# Reading a nanobody interface on a Corynebacterium protein

The target is a septum formation initiator family protein from Corynebacterium, possibly a single domain of it, and the binder is a nanobody. Every structure here is computed, and every gain or loss in binding is a model's estimate of the interface, with no measurement behind it.

Target sequence: MTVTDKDLATVGQQLGRTPRGVLEVSYYTPDGQPAVIKTTPKLEDGTPFPTLYYLTDPRLTAEASRLEVAHVMKWMEARLADDADLARDYRAAHEHYLAERNKIADLGTDFSGGGMPDRVKCLHVLIAYALAEGSQHFRLGTEAVALAAEHAQLRGSAIPADWPSVADLGIDMDQFDFSNT

Starting nanobody: QVQLVESGGGLVQAGDSLRLSCAASGRTSSDDSVGWFRQALGKEREFVAVILGGDDEIYYTDSVKGRFTISRDNAKNTVYLQMNSLKPEDTAVYYCARARSSYDGYAFYSDDFAYWGQGTQVTVSS

Co-folded model of the target and the binder:
Amino acid sequence: MTVTDKDLATVGQQLGRTPRGVLEVSYYTPDGQPAVIKTTPKLEDGTPFPTLYYLTDPRLTAEASRLEVAHVMKWMEARLADDADLARDYRAAHEHYLAERNKIADLGTDFSGGGMPDRVKCLHVLIAYALAEGSQHFRLGTEAVALAAEHAQLRGSAIPADWPSVADLGIDMDQFDFSNT
Amino acid sequence: QVQLVESGGGLVQAGDSLRLSCAASGRTSSDDSVGWFRQALGKEREFVAVILGGDDEIYYTDSVKGRFTISRDNAKNTVYLQMNSLKPEDTAVYYCARARSSYDGYAFYSDDFAYWGQGTQVTVSS
């Protein structure tokens, strides 16, 4: 899908600056906003952009930050240590992310993003990646989107109406303290 | 509300080394992205080196790779740029920058950094 001037202008308004290296919009919200862009890993001047899928919708970026303050990343990291299937899924997500980025340009690093494969360091990266590629793979990304949908009531607006729910994923929202978000 | 102060610039000969320091004061986090940019006379500010927040992954612009090393000391709230094998084309004002960033991909542009030092001049004569 090609990037239109209208979409670039909307993304610029969402980011508060001129977007650079945009290859396409990888996800539009149900309410019609661009929300994830795919970026070139290396600009014409050689500047690296390691983040392949970049989250632009302010509702989603603000909620990703709130989930981080509520310690969702620590909760996800602890489960990686205790659940071999989850750890394997997360490593596969990491390898796929690297493979997709390397098809465009090789940065010479095994780093993908968001702390993959062993840490959870940025929910913005995980949410963007899951929204760009769908809910059928990448369990932690699917969970991050589902948490955002539930906590910020974004189902059907910023997040697809048919995205798995926290209940479908077996997540108890009462474990998180959002009072400081 | 972060204040950044660079030091360590000066006039040197081609082939020399310099070490730049950037002391931060105010509210900072080890999850902040930190970096160095430079601006030569009549040119736009350009990316030199960044440590990405959270992951500590390090990136360099191609022209300095292998010659410059970025590091940070979180206990001293200080970021360093060790510059070896300096060339006349490295002549610029060097700025340190700090972002509270959840966006690893844009941490390499000046627009992505919220806090800047006043700059320190590095001049490399041939």
């Amino acid at each position: 899908m090609t990037v239109t001037d209208k979409d670039l202008a909307t993304v610029g308004q969402q980011l508060g600056r001129t977007p650079r290296g945009v290859l396409e919009v990888s996800y539009y919200t149900p309410d019609g906003q661009p929300a994830v862009i795919k970026t070139t890993p290396k600009l014409e001047d050689g500047t690296p952009f390691p983040t392949l899928y970049y989250l632009t919708d302010p509702r989603l970026t603000a909620e990703a930050s709130r989930l981080e303050v509520a310690h969702v990343m620590k909760w996800m990291e602890a489960r990686l240590a205790d659940d071999a299937d989850l750890a394997r899924d997360y490593r596969a997500a990491h390898e796929h992310y690297l493979a997709e980025r390397n098809k465009i340009a090789d940065l010479g690093t095994d780093f993908s993003g968001g702390g993959m494969p062993d840490r959870v360091k940025c929910l913005h990266v995980l949410i963007a990646y899951a929204l760009a590629e769908g809910s059928q793979h990448f369990r932690l990304g699917t969970e991050a989107v589902a948490l955002a949908a539930e906590h910020a009531q974004l189902r059907g607006s910023a997040i697809p109406a048919d995205w798995p729910s926290v209940a479908d994923l077996g997540i108890d929202m009462d474990q998180f303290d959002f009072s400081n978000t | 509300q972060v204040q950044l102060v660079e030091s360590g610039g000066g006039l040197v000969q081609a082939g020399d080394s310099l070490r730049l320091s950037c002391a931060a004061s105010g509210r900072t986090s080890s999850d902040d992205s930190v970096g160095w940019f430079r601006q030569a006379l009549g040119k736009e500010r350009e990316f030199v080196a960044v440590i990405l927040g959270g992951d500590d992954e390090i990136y360099y612009t191609d022209s300095v790779k292998g010659r410059f090393t970025i590091s940070r000391d979180n206990a001293k709230n200080t970021v360093y740029l060790q510059m070896n094998s300096l060339k006349p084309e490295d002549t610029a004002v060097y700025y340190c920058a700090r972002a509270r960033s959840s966006y690893d991909g844009y941490a390499f542009y000046s627009d992505d950094f919220a806090y800047w030092g006043q700059g320190t001049q590095v001049t490399v004569s041939s």

Residues are numbered sequentially along each chain, without an antibody numbering scheme.

The starting design engages the target mainly through two loops. In CDR2, Leu52, Asp55, Glu57 and Tyr59 gather around the target's Phe111. In CDR3, Phe108 and Tyr109 lie along the target loop that runs from Leu43 to Pro50, while Tyr103 meets the target's Tyr54 and His124. The binder's Asp111 and Asp112 form salt bridges with the target's Arg20 and Arg17, respectively.

Each step changes the best design so far, called the template, and is compared with it.

## Along CDR2 and CDR3

Step 1. What does D55Q do in CDR2?

Prediction: Binding is essentially unchanged. The binder's Asp55 touches the target's Phe111 and hydrogen-bonds to the backbone of Gly115. Glutamine, longer and uncharged, rests against Gly115 and Arg119 instead. The trade appears even, and the template keeps its aspartate.

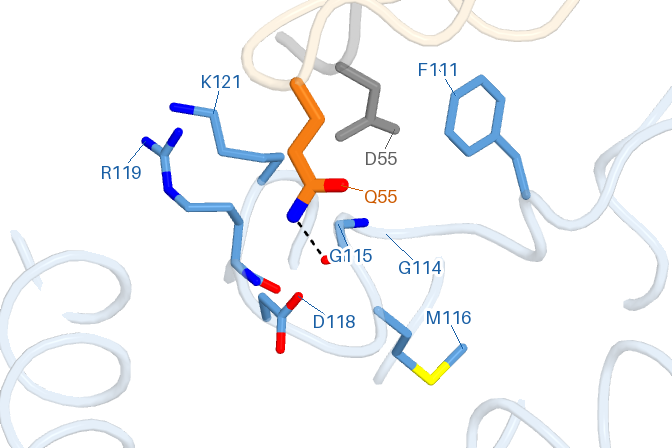
D55Q near the target's Phe111, Gly115 and Arg119, with the old side chain in gray, the new one in orange and target residues in blue. Each close-up shows one of several predicted models, with close polar atoms joined by dashes; the text goes by what most predictions agree on, which may be fewer bonds.

Step 2. How does the binder respond to Y106G in CDR3?

Prediction: The change is harmless, though it is not kept. Tyr106 only grazes the target's Phe49 and Tyr54, and glycine makes no lasting contact. A few contacts elsewhere rearrange, but this large ring seems to contribute little.

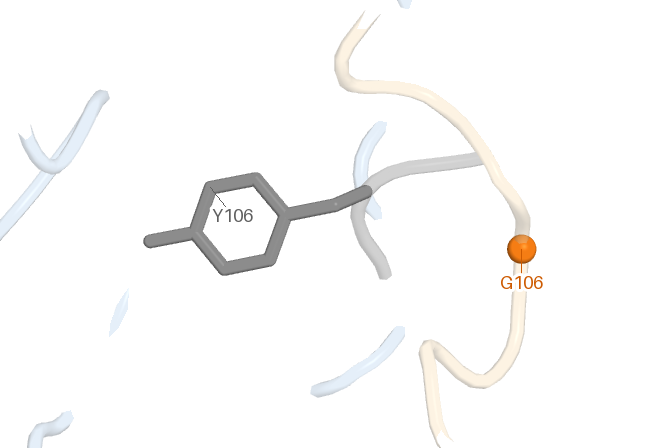
Y106G, with the old binder overlaid on the new pose and no target residue near enough to draw.

Step 3. What happens next door with G105D?

Prediction: Affinity stays about level. Gly105 has no stable contact, whereas aspartate reaches the target's Thr51. Other contacts slip, including the one between the binder's Tyr103 and the target's Tyr54, which may offset the gain. The template stays.

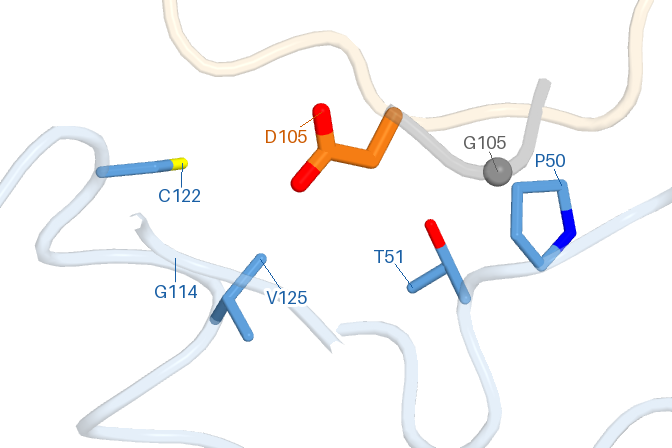
G105D beside the target's Pro50, Thr51 and Cys122.

Step 4. Does removing a hydroxyl with Y109F matter?

Prediction: This is a better binder, and it becomes the template. In CDR3, Tyr109 sits against the target's Arg20, Leu43, Thr47 and Phe49. Phenylalanine lets go of Thr47, keeps the rest and adds Arg17, while the binder's framework Asp62 now meets the target's Lys42. Leucine, phenylalanine and the hydrocarbon stems of arginines offer a largely nonpolar surface, which plausibly suits a ring with no hydroxyl to satisfy.

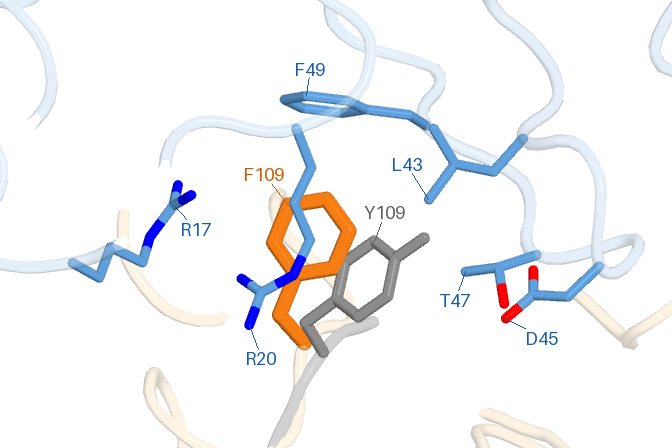
Y109F among the target's Arg17, Arg20, Leu43, Thr47 and Phe49.

## The target's Pro48 and Pro50

Step 5. What comes of a larger ring in CDR3, with F108W?

Prediction: Binding is reduced, so the change is dropped. The binder's Phe108 lies against the target's Pro48 and Pro50, and proline rings are good partners for an aromatic face. Tryptophan holds only Pro48, the pose shifts, and the binder's Asp62 leaves the target's Lys42. The larger ring probably cannot take the same seat.

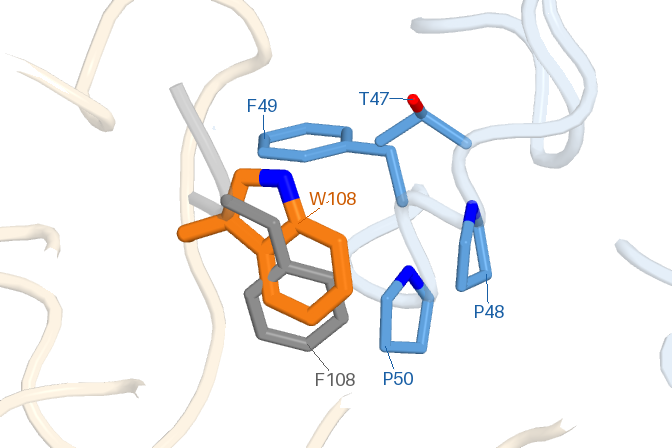
F108W at the target's Pro48, Phe49 and Pro50.

Step 6. What about the neighboring CDR3 pair A107F+F108L?

Prediction: The pair makes a poorer binder and is set aside. The binder's residue 107 moves from the target's Tyr54 to Thr51, and its new Leu108 touches Phe49 in place of the two prolines. The pose shifts, and the binder's Phe109 loses the target's Leu43. Added bulk at one position or the missing ring at the other could be responsible.

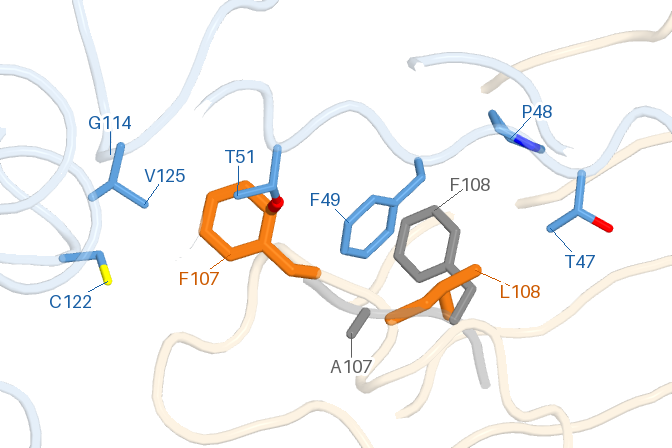
A107F+F108L near the target's Pro48, Phe49 and Thr51.

Step 7. And F108I by itself?

Prediction: Affinity is much lower, and Phe108 stays. Isoleucine keeps the target's Pro48 but loses Pro50, and a new salt bridge from the binder's Asp104 to the target's Arg17 does not compensate. Being hydrophobic is apparently not enough here, since a branched side chain lacks the flat face that can span both prolines.

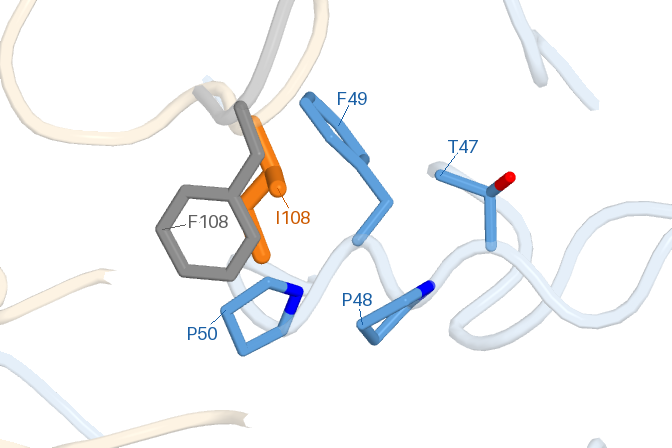
F108I beside the target's Pro48 and Pro50.

Step 8. How does Y59F+A107I fare across the two loops?

Prediction: The combination is harmless but brings no clear gain, so it is not adopted. In CDR2, Phe59 preserves the tyrosine's contacts with the target's Pro48 and Pro50 and adds Thr109 and Phe111. The binder's Ile107 touches the target's Tyr54, as alanine does. At least in this pairing, the hydroxyl of Tyr59 looks dispensable.

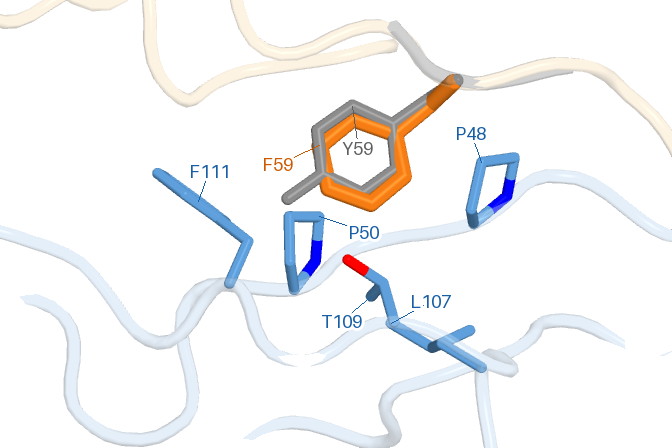
Y59F near the target's Pro48, Pro50, Thr109 and Phe111.

## The target's arginines and the Tyr54 patch

Step 9. What does lengthening an acidic CDR3 side chain with D111E do?

Prediction: Binding is improved, and Glu111 enters the template. Like aspartate, it leans on the target's Arg17 and forms a salt bridge with Arg20, so the contacts alone do not explain the gain. The extra methylene may let the charges meet at a more comfortable geometry.

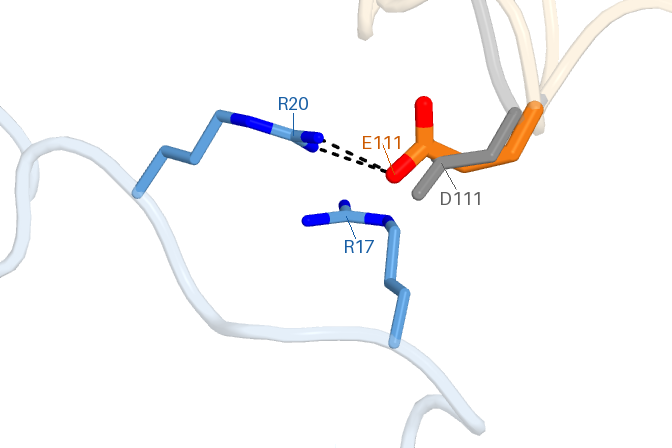
D111E with the target's Arg17 and Arg20.

Step 10. What follows from exchanging two tyrosines in Y59V+Y103L?

Prediction: This is a far poorer binder, and both tyrosines stay. In the template, the binder's Tyr103 nestles among the target's Tyr54, Cys122, His124 and Val125 and hydrogen-bonds to the backbone of Leu55. Leucine maintains none of this, the binder's Val59 loses the target's Pro50, and the pose shifts. Both losses could matter, and this step cannot separate them.

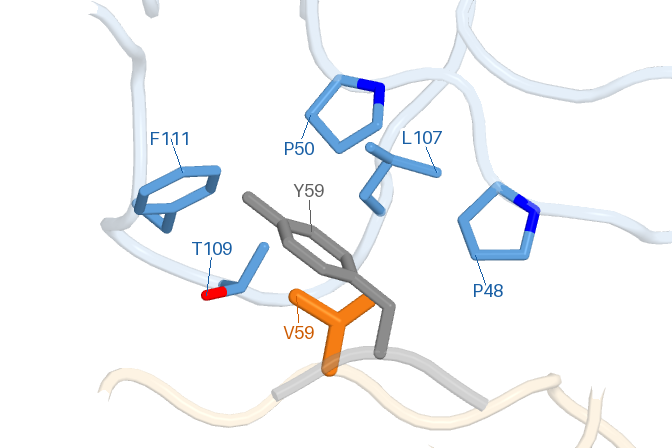
Y59V near the target's Pro48, Pro50 and Phe111.

Step 11. How does CDR3 take G105P?

Prediction: The change is harmful and is discarded. Proline gains a contact with the target's Cys122, which glycine lacks, but the binder's Tyr103 loses Cys122, His124 and its hydrogen bond to Leu55. Aspartate was tolerated here on an earlier template, so having a side chain is probably acceptable. Proline's constrained backbone more likely disturbs the loop that positions Tyr103.

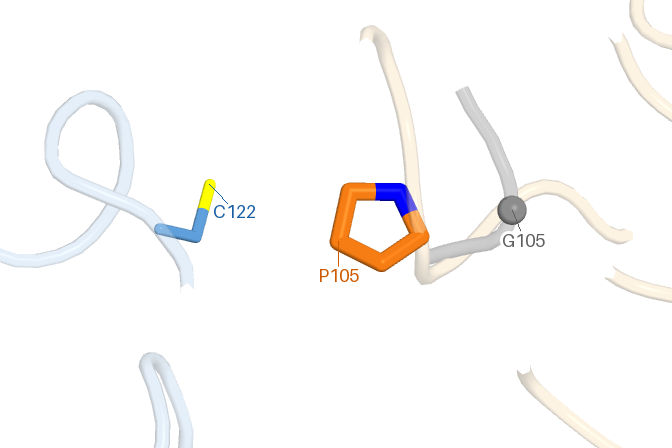
G105P next to the target's Cys122.

## Around the target's Phe111, Phe49 and Tyr54

Step 12. What is the effect of I58F in CDR2?

Prediction: Affinity is about the same, and the template is unaltered. Ile58 has no regular partner, while phenylalanine reaches the target's Phe111, as the binder's Tyr59 now does too. Aromatic rings pair naturally, yet these added contacts bring no clear benefit.

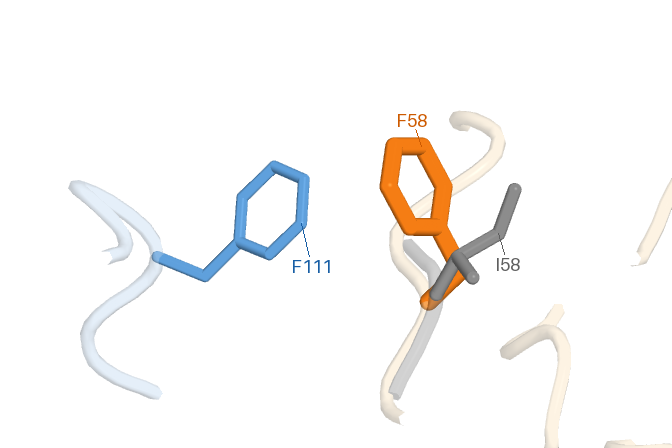
I58F beside the target's Phe111.

Step 13. What if CDR3 carries F109S?

Prediction: Binding is sharply reduced, so the binder keeps Phe109. Its ring touches the target's Arg17, Arg20, Leu43 and Phe49, whereas serine only brushes Arg20. The framework residues Thr61 and Asp62 also lose their hydrogen bonds to the target's Gly46. Taken with step 4, this suggests the site favors a large nonpolar side chain.

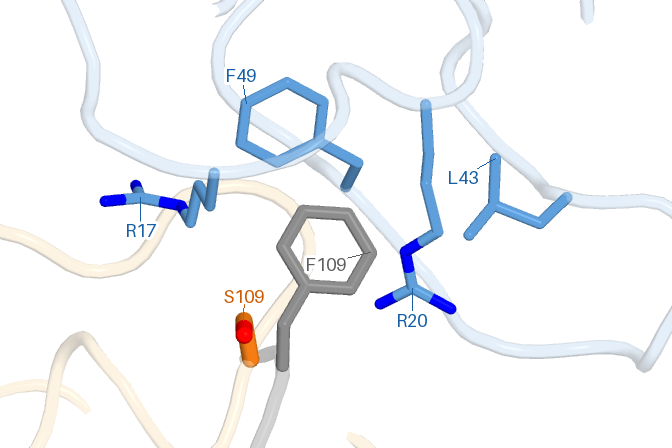
F109S among the target's Arg17, Arg20, Leu43 and Phe49.

Step 14. Where does Y59H+F108Y leave the design?

Prediction: The pair is strongly harmful and is not carried forward. The binder's His59, smaller and more polar than tyrosine, keeps the target's Pro48 but loses Pro50. Its Tyr108 touches both prolines and adds Phe49, while the backbone hydrogen bond from the binder's Asp62 to the target's Gly46 disappears. This step alone cannot say which change does the damage.

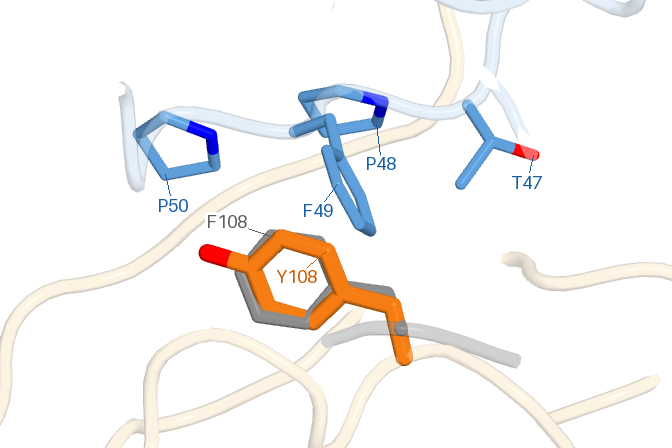
F108Y, from the paired change, at the target's Pro48, Phe49 and Pro50.

Step 15. What does F108Y do alone?

Prediction: Affinity is again far lower, and the template stands. Tyrosine trades the target's Pro48 for Phe49 while keeping Pro50, and the binder's Thr61 and Asp62 lose their hydrogen bonds to the target's Gly46. This change suffices for a large drop, leaving the effect of Y59H unknown. With tryptophan and isoleucine also faring poorly, the site seems closely matched to phenylalanine, with little room even for a hydroxyl.

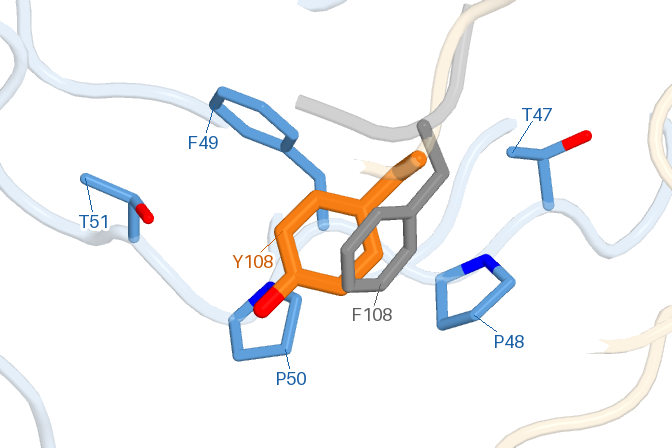
F108Y alone, near the target's Pro48, Phe49, Pro50 and Thr51.

Step 16. How do CDR2 and CDR3 respond to I58F+Y106D?

Prediction: The result is a better binder and the new template. The binder's Phe58 again meets the target's Phe111. Its Tyr106 makes a backbone hydrogen bond to the target's Thr51, whereas Asp106 hydrogen-bonds to Tyr54, and the framework's Lys65 gains a hydrogen bond to the backbone of the target's Leu107. Since I58F alone was neutral, the gain seems to need Y106D, either by itself or together with Phe58. Glycine at this position changed little, which points to a new polar contact more than to removal of the ring.

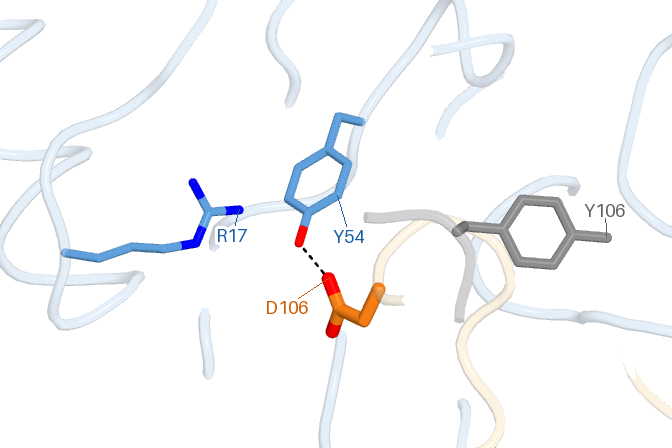
Y106D with the target's Arg17 and Tyr54, the old binder overlaid on the new pose.

## What this target wants

The best design overall carries I58F+Y106D+Y109F+D111E. It is a far better predicted binder than the start, and its interface is modelled with confidence.

Final nanobody: QVQLVESGGGLVQAGDSLRLSCAASGRTSSDDSVGWFRQALGKEREFVAVILGGDDEFYYTDSVKGRFTISRDNAKNTVYLQMNSLKPEDTAVYYCARARSSYDGDAFFSEDFAYWGQGTQVTVSS

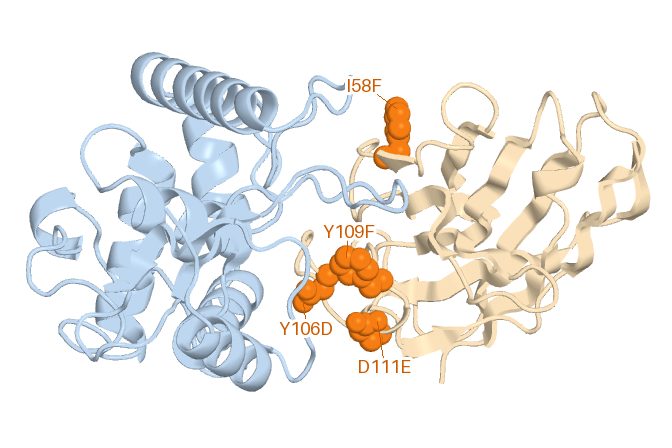
The final complex, with the target in pale blue, the binder in pale orange and the side chains that differ from the start as orange spheres.

The predictions favor an aromatic core. The clearest preferences are phenylalanine at binder position 108, across the target's Pro48 and Pro50, and phenylalanine at 109, against its Arg20, Leu43 and Phe49. They also support keeping a six-membered ring at binder position 59 and tyrosine at 103, although these were changed only in pairs.

Around that core, they favor well-placed acidic side chains: the binder's Glu111 facing the target's Arg20, and its Asp106, tested alongside Phe58, facing Tyr54. The framework's Thr61 and Asp62 are worth watching, since their contacts with the target's Gly46 and Lys42 often fade in poorer predicted binders.

The changes to avoid, by these predictions, are larger, branched or hydroxyl-bearing replacements for the binder's Phe108, a small polar residue at 109, proline at 105, and shrinking Tyr59 and Tyr103 together.